# A helical minibinder against an ArsR family regulator

The target, a DNA-binding ArsR family transcriptional regulator from Rhizobiaceae: MQALLVDPHAVIQASNLLAVMANQKRLHILDVLRQHETSVGSLAIQVGLSPSALSQHLGKLRGARLVTTRREAQTIFYFCKSPRVRFLLKALYEIYGIEDFPQESSLLEAETVQMDLVALATTRE

The starting binder, 79 residues long: SEDEIWAFLMSDEGRRLFIRGFREAEEEIRRSGAPPDPDDDEEVDPGSIFGRNPNMSRIINAAFDKELVAAAEVAAAAQ

Computed backbone of the complex, before any changes:
């Protein structure tokens, strides 16, 4: 068990994932996407990036499996449910003295409510 | 495994170690007078708290290097 924690391959994998997150623009993108799903066009405006630059950052984030897409008609939405991303962002908020860490709005709340409704429907309501 | 490393990093102790490492790395880099990281040489995003530090990427990476070493030491001591 302890030999696995000193495995240099696992340490390299963790460091590589951190390097993908540890970029000023990608951190901003992740902070937006963690809070709610966002279309590519809206995301570009919010983070102040050209469409080409945003596409390159999103490609790196997709390749690291830090973001997920959902298609609705001809629009692609991005969102982030990674607990590893959440950890990093929350730690940074604490470092900069920001006490209110915004909650994930629609995706987490919708999943929680849907799970509760399914449980009610299957057990007695 | 990578999942085990992340489980420690995301624990309450791991988070406290990251915050300590971040503040240490920030001070070390400030004292060194090192020039801005080329990866952070892109235009800073004024609307983001993450874009106001010209050494953010360097500091984060150093903080996690310190924490990964600590995680390995804690795991070895538990044997």
């Amino acid at each position: 068990m302890q030999a696995l924690l000193v495995d240099p391959h696992a340490v390299i994998q963790a460091s590589n994932l951190l390097a993908v997150m540890a970029n000023q623009k990608r951190l901003h993108i992740l902070d937006v996407l963690r809070q709610h799903e966002t279309s590519v066009g809206s995301l570009a405006i919010q983070v102040g990036l050209s469409p080409s630059a945003l596409s390159q950052h999103l490609g790196k984030l997709r390749g690291a499996r830090l973001v997920t897409t959902r298609r609705e008609a001809q629009t692609i939405f991005y969102f982030c449910k990674s607990p590893r991303v959440r950890f990093l962002l929350k730690a940074l908020y604490e470092i900069y003295g920001i006490e209110d860490f915004p909650q994930e709005s629609s995706l987490l709340e919708a999943e929680t409510v849907q799970m509760d409704l399914v449980a009610l429907a299957t057990t007695r309501e | 495994s990578e999942d085990e490393i992340w489980a420690f990093l995301m624990s309450d102790e791991g988070r406290r170690l990251f915050i300590r490492g971040f503040r240490e790395a920030e001070e070390e880099i400030r004292r060194s007078g090192a020039p801005p990281d080329p990866d952070d040489d892109e235009e800073v995003d004024p609307g983001s708290i993450f874009g106001r530090n010209p050494n953010m990427s360097r500091i984060i990476n150093a903080a996690f290097d310190k924490e990964l070493v600590a995680a390995a030491e804690v795991a070895a001591a538990a044997q």

The site is mostly helical. Binder helices 1 and 2 cover a largely nonpolar surface that includes target A14, L18, F87 and I95, with salt bridges to target R84 and E94. A long binder loop passes target Q24 and L27, and helix 3 runs from target A22 toward V11.

All structures and binding changes here are computational predictions, not experimental observations. Each mutant is made from, and compared with, the best design so far, called the incumbent.

## The helical face

M56F replaces a helix 3 methionine that rests on target Y96. This mutant is predicted to bind about as strongly as the incumbent and is not kept. The ring meets target Q24, L27 and L92 instead, while binder W6 and I49 lose target M21 and I98, respectively. Gains and losses may cancel.

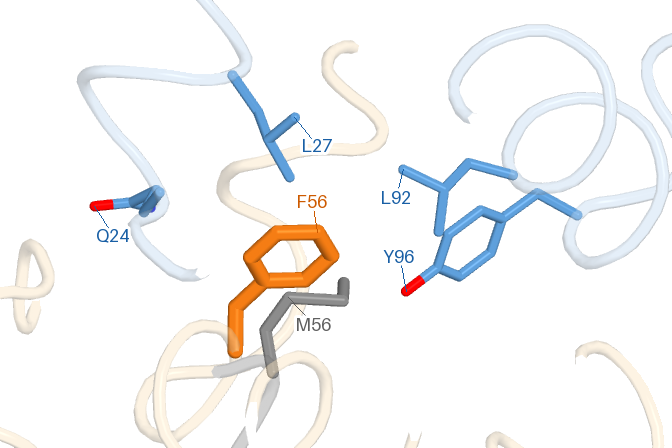
M56F, with the old side chain gray, the new one orange, and target Q24, L27, L92 and Y96 blue. Each close-up shows one of several predicted models, with close polar atoms joined by dashes; the description keeps to bonds found in a majority of the models.

F22P+S57A removes a helix 2 ring lying on target L92, I95 and Y96, and a helix 3 hydroxyl bonded to the backbone of target A22. Computed binding is far weaker. No reliable pose emerges. Proline probably disrupts both helix and packing, although neither mutation is tested alone.

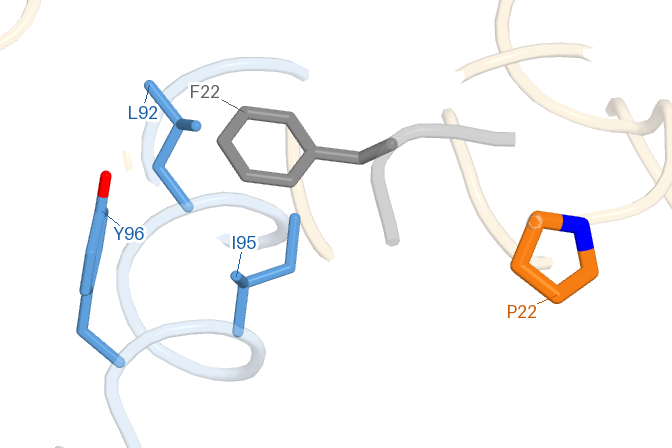
F22P, overlaid on the incumbent's pose, with target L92, I95 and Y96.

D39E+S57V changes the same serine and a loop aspartate that grazes target N23. The predicted binding is looser than the incumbent's. Binder E39 has no steady partner, and V57 touches target A22 without the hydrogen bond. Valine's branching, unfavorable in helices, may contribute.

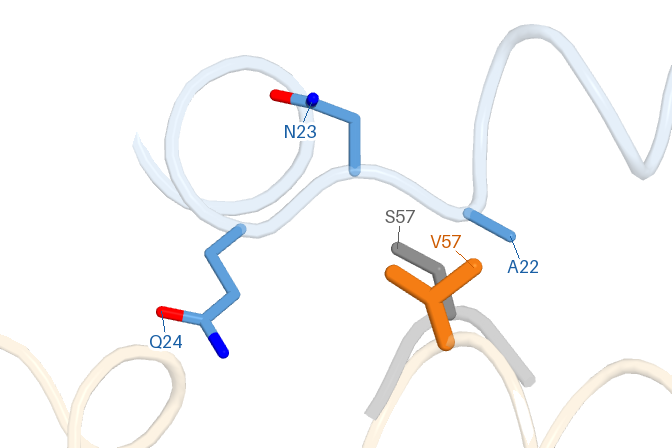
S57V beside target A22, N23 and Q24.

M10Q+F18L alters a helix 1 methionine on target P83, R84 and F87, and a helix 2 ring on target F87, L88, A91 and I95. The modelled hold becomes much looser. Both new residues retain only target F87, though binder L68 gains target A14. Reduced nonpolar coverage is the likely cause.

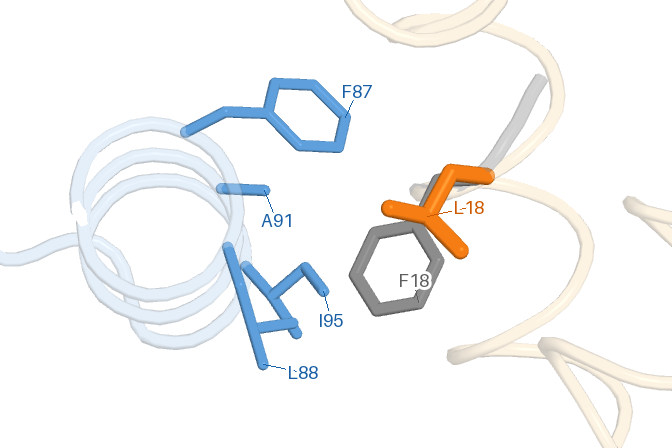
F18L with target F87, L88, A91 and I95.

## The loop and the outer helices

D3W+F50S removes a helix 1 salt bridge to target R84 and a loop ring contacting target L27, H28, D31, L89 and L92. The mutant is predicted to bind about as well as the incumbent, which stays. Binder W3 finds no steady partner, but S50 hydrogen-bonds to target Q24 and touches L27. Binder V44 and I49 gain target Q24 and D31, perhaps compensating, although I49 loses target I98.

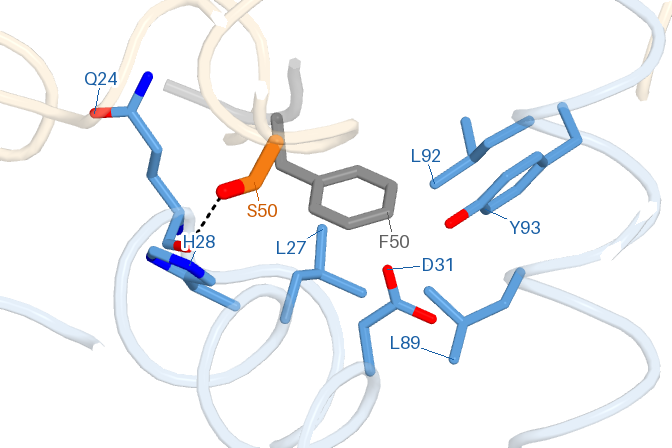
F50S with target Q24, L27, H28, D31, L89, L92 and Y93.

L9D+I60T changes a helix 1 leucine brushing target F87 and a helix 3 isoleucine against target A22. The calculation gives far weaker binding, with no dependable pose. Such modest contacts explain little, so these nonpolar residues may also support the binder's own fold.

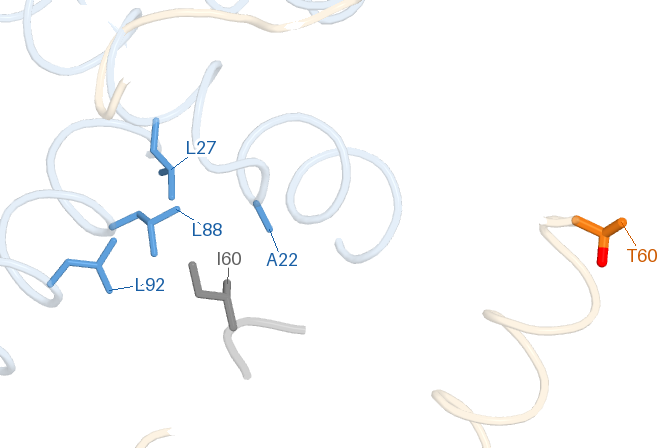
I60T, overlaid on the incumbent's pose, with target A22, L27, L88 and L92.

E4A+A78L alters a helix 1 glutamate skimming target L4 and a helix 3 alanine without steady contact. Predicted binding is on par with the incumbent, and neither mutation is retained. Binder A72 gains target V6, but neither new side chain engages, suggesting peripheral positions.

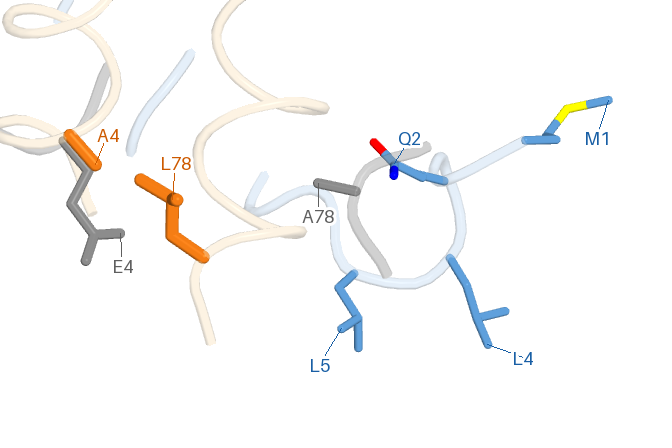
E4A+A78L with target M1, Q2, L4 and L5.

E2I+F50N replaces the loop ring and a helix 1 glutamate that touches target Q13 and A14 and pairs with target R84. The predicted hold is much looser. Binder I2 keeps only target Q13, N50 has no steady contact, and I49 loses target I98. Since the ring proved replaceable earlier, the lost salt bridge is a suspect, though asparagine may also fit poorly.

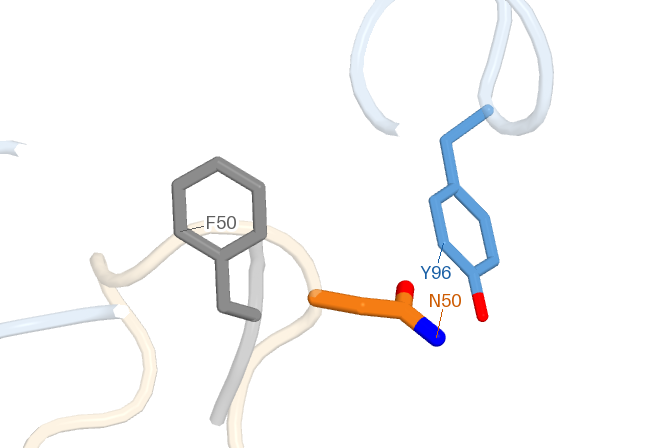
F50N, with the incumbent overlaid on the new pose, near target Y96.

## The surface from target A22 to I95

F18E puts a carboxylate where the helix 2 ring meets target F87, L88, A91 and I95. This mutant is predicted to bind far more weakly than the incumbent and has no trustworthy pose. Burying a charge is probably costly, and the earlier leucine mutant hints that size matters too.

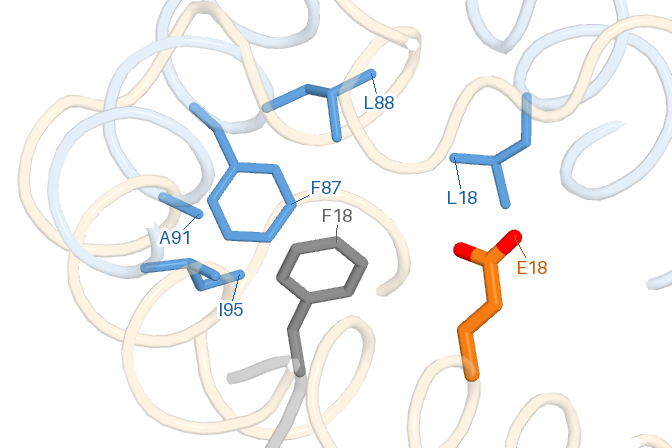
F18E, overlaid on the incumbent's pose, with target L18, F87, L88, A91 and I95.

M56L+Q79N changes the methionine on target Y96 and the unengaged last residue. Computed binding is essentially unaltered, so the incumbent stays. Binder L56 touches target L27 instead, and N79 remains free. Position 56 apparently accepts various nonpolar side chains.

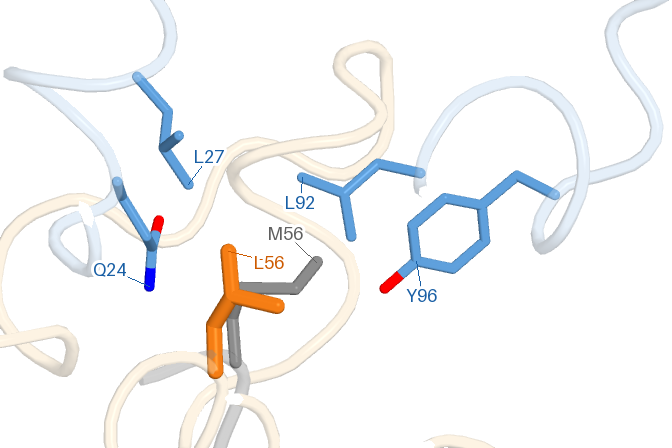
M56L with target Q24, L27, L92 and Y96.

D40E+F50S lengthens a loop aspartate on target Q24 and again removes the ring beside target L27. The mutant is expected to be on par with the incumbent and is set aside. Binder S50 now lacks steady contact and I49 loses target I98, but E40 hydrogen-bonds to target N23 and the Q24 backbone, possibly offsetting those losses.

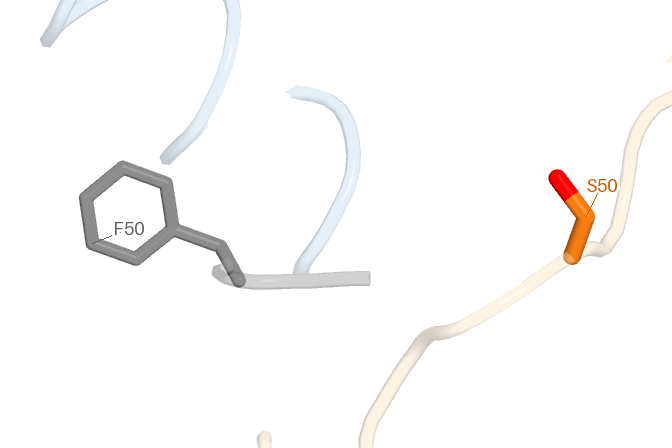
F50S, with the incumbent overlaid on the new pose and no target residue near enough to draw.

L9Q+I60F revisits the leucine near target F87 and the isoleucine on target A22. The modelled hold loosens greatly, and no convincing pose forms. Both mutants at these positions make residue 9 polar, a plausible shared cause, but both also reshape residue 60.

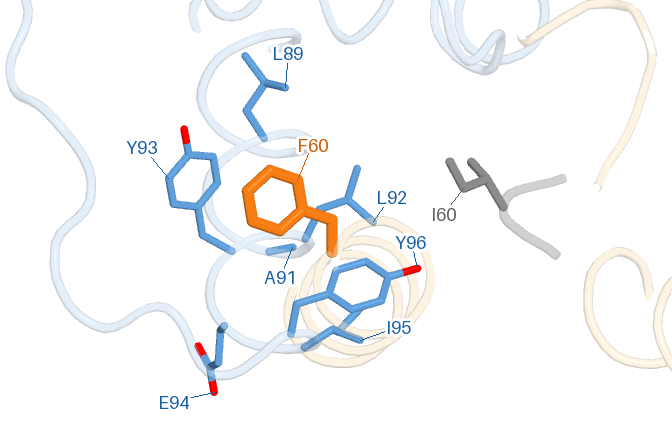
I60F, overlaid on the incumbent's pose, with target residues including L89, L92, I95 and Y96.

S57K replaces the serine bonded to the backbone of target A22. This mutant is predicted to bind more strongly and becomes the incumbent. Lysine lies against target A22, while binder I19 gains target A91 and binder I60 gains target L18. Valine also touched that alanine, so the benefit may come from a long, helix-compatible side chain letting the helices settle closer.

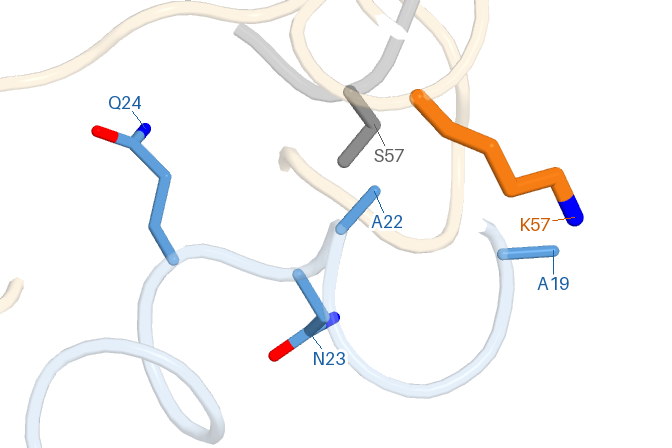
S57K with target A19, A22, N23 and Q24.

## The acidic stretch of the loop

E42D shortens a loop glutamate that just reaches target H57. Computed binding is about the same, and the mutation is dropped. The aspartate makes no steady contact, suggesting that the original touch contributes little.

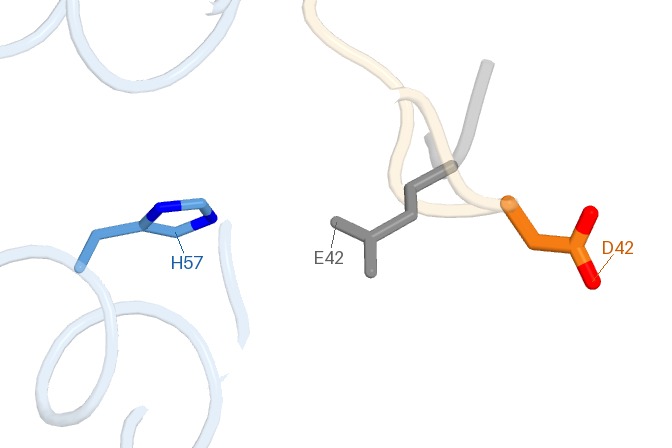
E42D near target H57.

E43D+E67F changes a loop glutamate grazing target K25 and L49 and an unengaged helix 3 glutamate. Predicted binding is tighter than the incumbent's, and both mutations carry forward. Binder D43 only brushes target Q24, F67 has no steady partner, and F18 loses target A91. These contacts do not explain the gain.

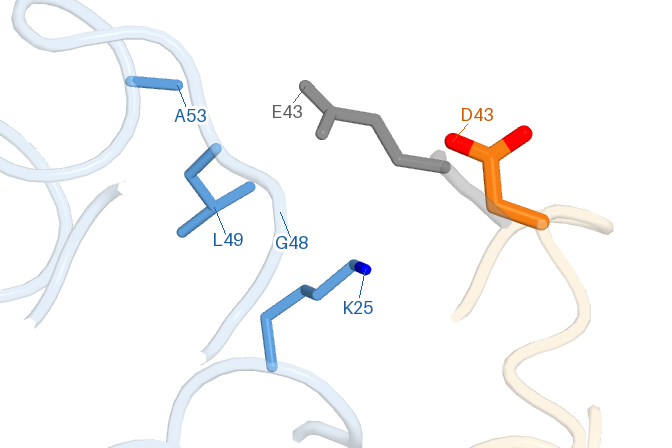
E43D with target K25, G48, L49 and A53.

F8Y+V44E alters a helix 1 ring on target M1 and a loop valine without steady contact. The predicted hold is neither clearly tighter nor looser, so the incumbent stays. Binder Y8 disengages, E44 skims target Q24 and K25, and binder D45 gains a salt bridge to that lysine. The exchange may be roughly even.

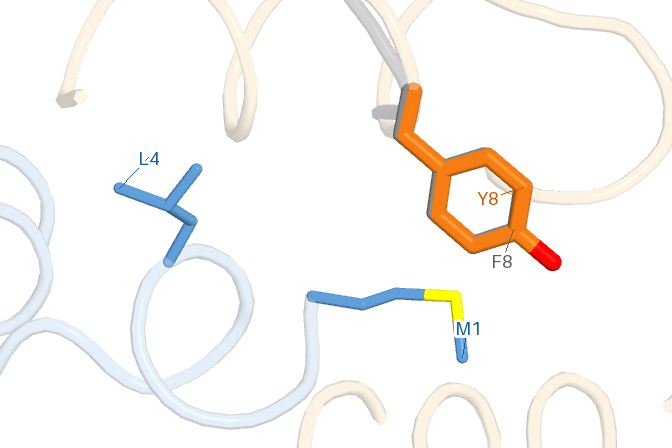
F8Y with target M1 and L4.

D40F+A72I replaces a loop aspartate whose backbone now hydrogen-bonds to target Q24 and a helix 3 alanine on target L5. The mutant is predicted to bind more strongly than the incumbent and succeeds it. Binder F40 rests on target Q24, while I72 grazes target L5 and V6. Binder F18 regains target A91, E26 hydrogen-bonds to target Y96, and D39 bonds to target N23 by side chain instead of backbone. Binder I5 and W6 lose target L4 and F87. A broad readjustment may explain the gain, which cannot be assigned to either mutation.

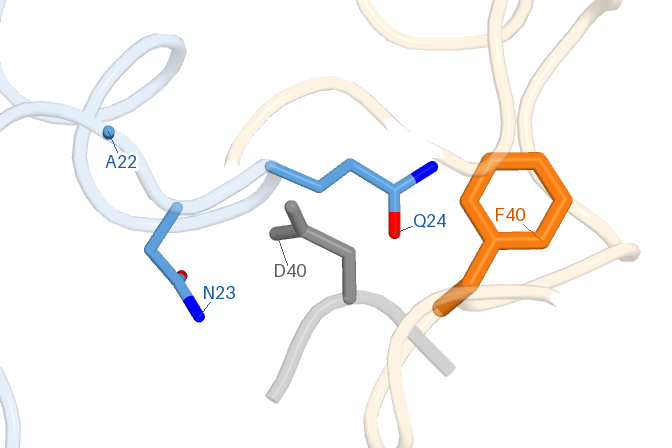
D40F with target A22, N23 and Q24.

## The whole interface

The best design carries D40F+E43D+S57K+E67F+A72I and is predicted to bind far more strongly than the starting binder.

Its sequence: SEDEIWAFLMSDEGRRLFIRGFREAEEEIRRSGAPPDPDFDEDVDPGSIFGRNPNMKRIINAAFDKFLVAAIEVAAAAQ

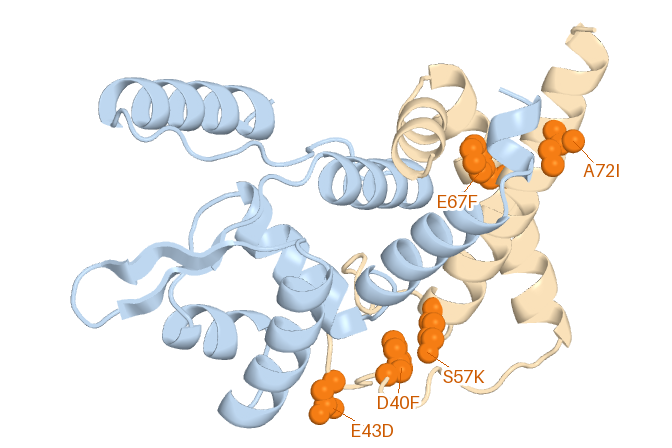
The final complex, with the target pale blue, the binder pale orange and the mutated side chains as orange spheres.

The predictions favor large nonpolar side chains against the target helix bearing F87, L88, L92 and I95. The evidence is clearest for binder F18, with paired mutations also implicating M10, F22, L9 and I60. Binder W6 and the salt bridges from E2 to target R84 and from R15 to target E94 persist, though none is tested alone.

Near target A22 and Q24, the predictions favor lysine at binder position 57, tolerate several nonpolar residues at 56, and leave room to vary the loop. D40F+A72I and E43D+E67F are supported only as pairs. The changes to avoid are charge at binder position 18 and, less certainly, proline at 22, polar residues at 9 or 10, replacement of I60, and loss of the acid at 2.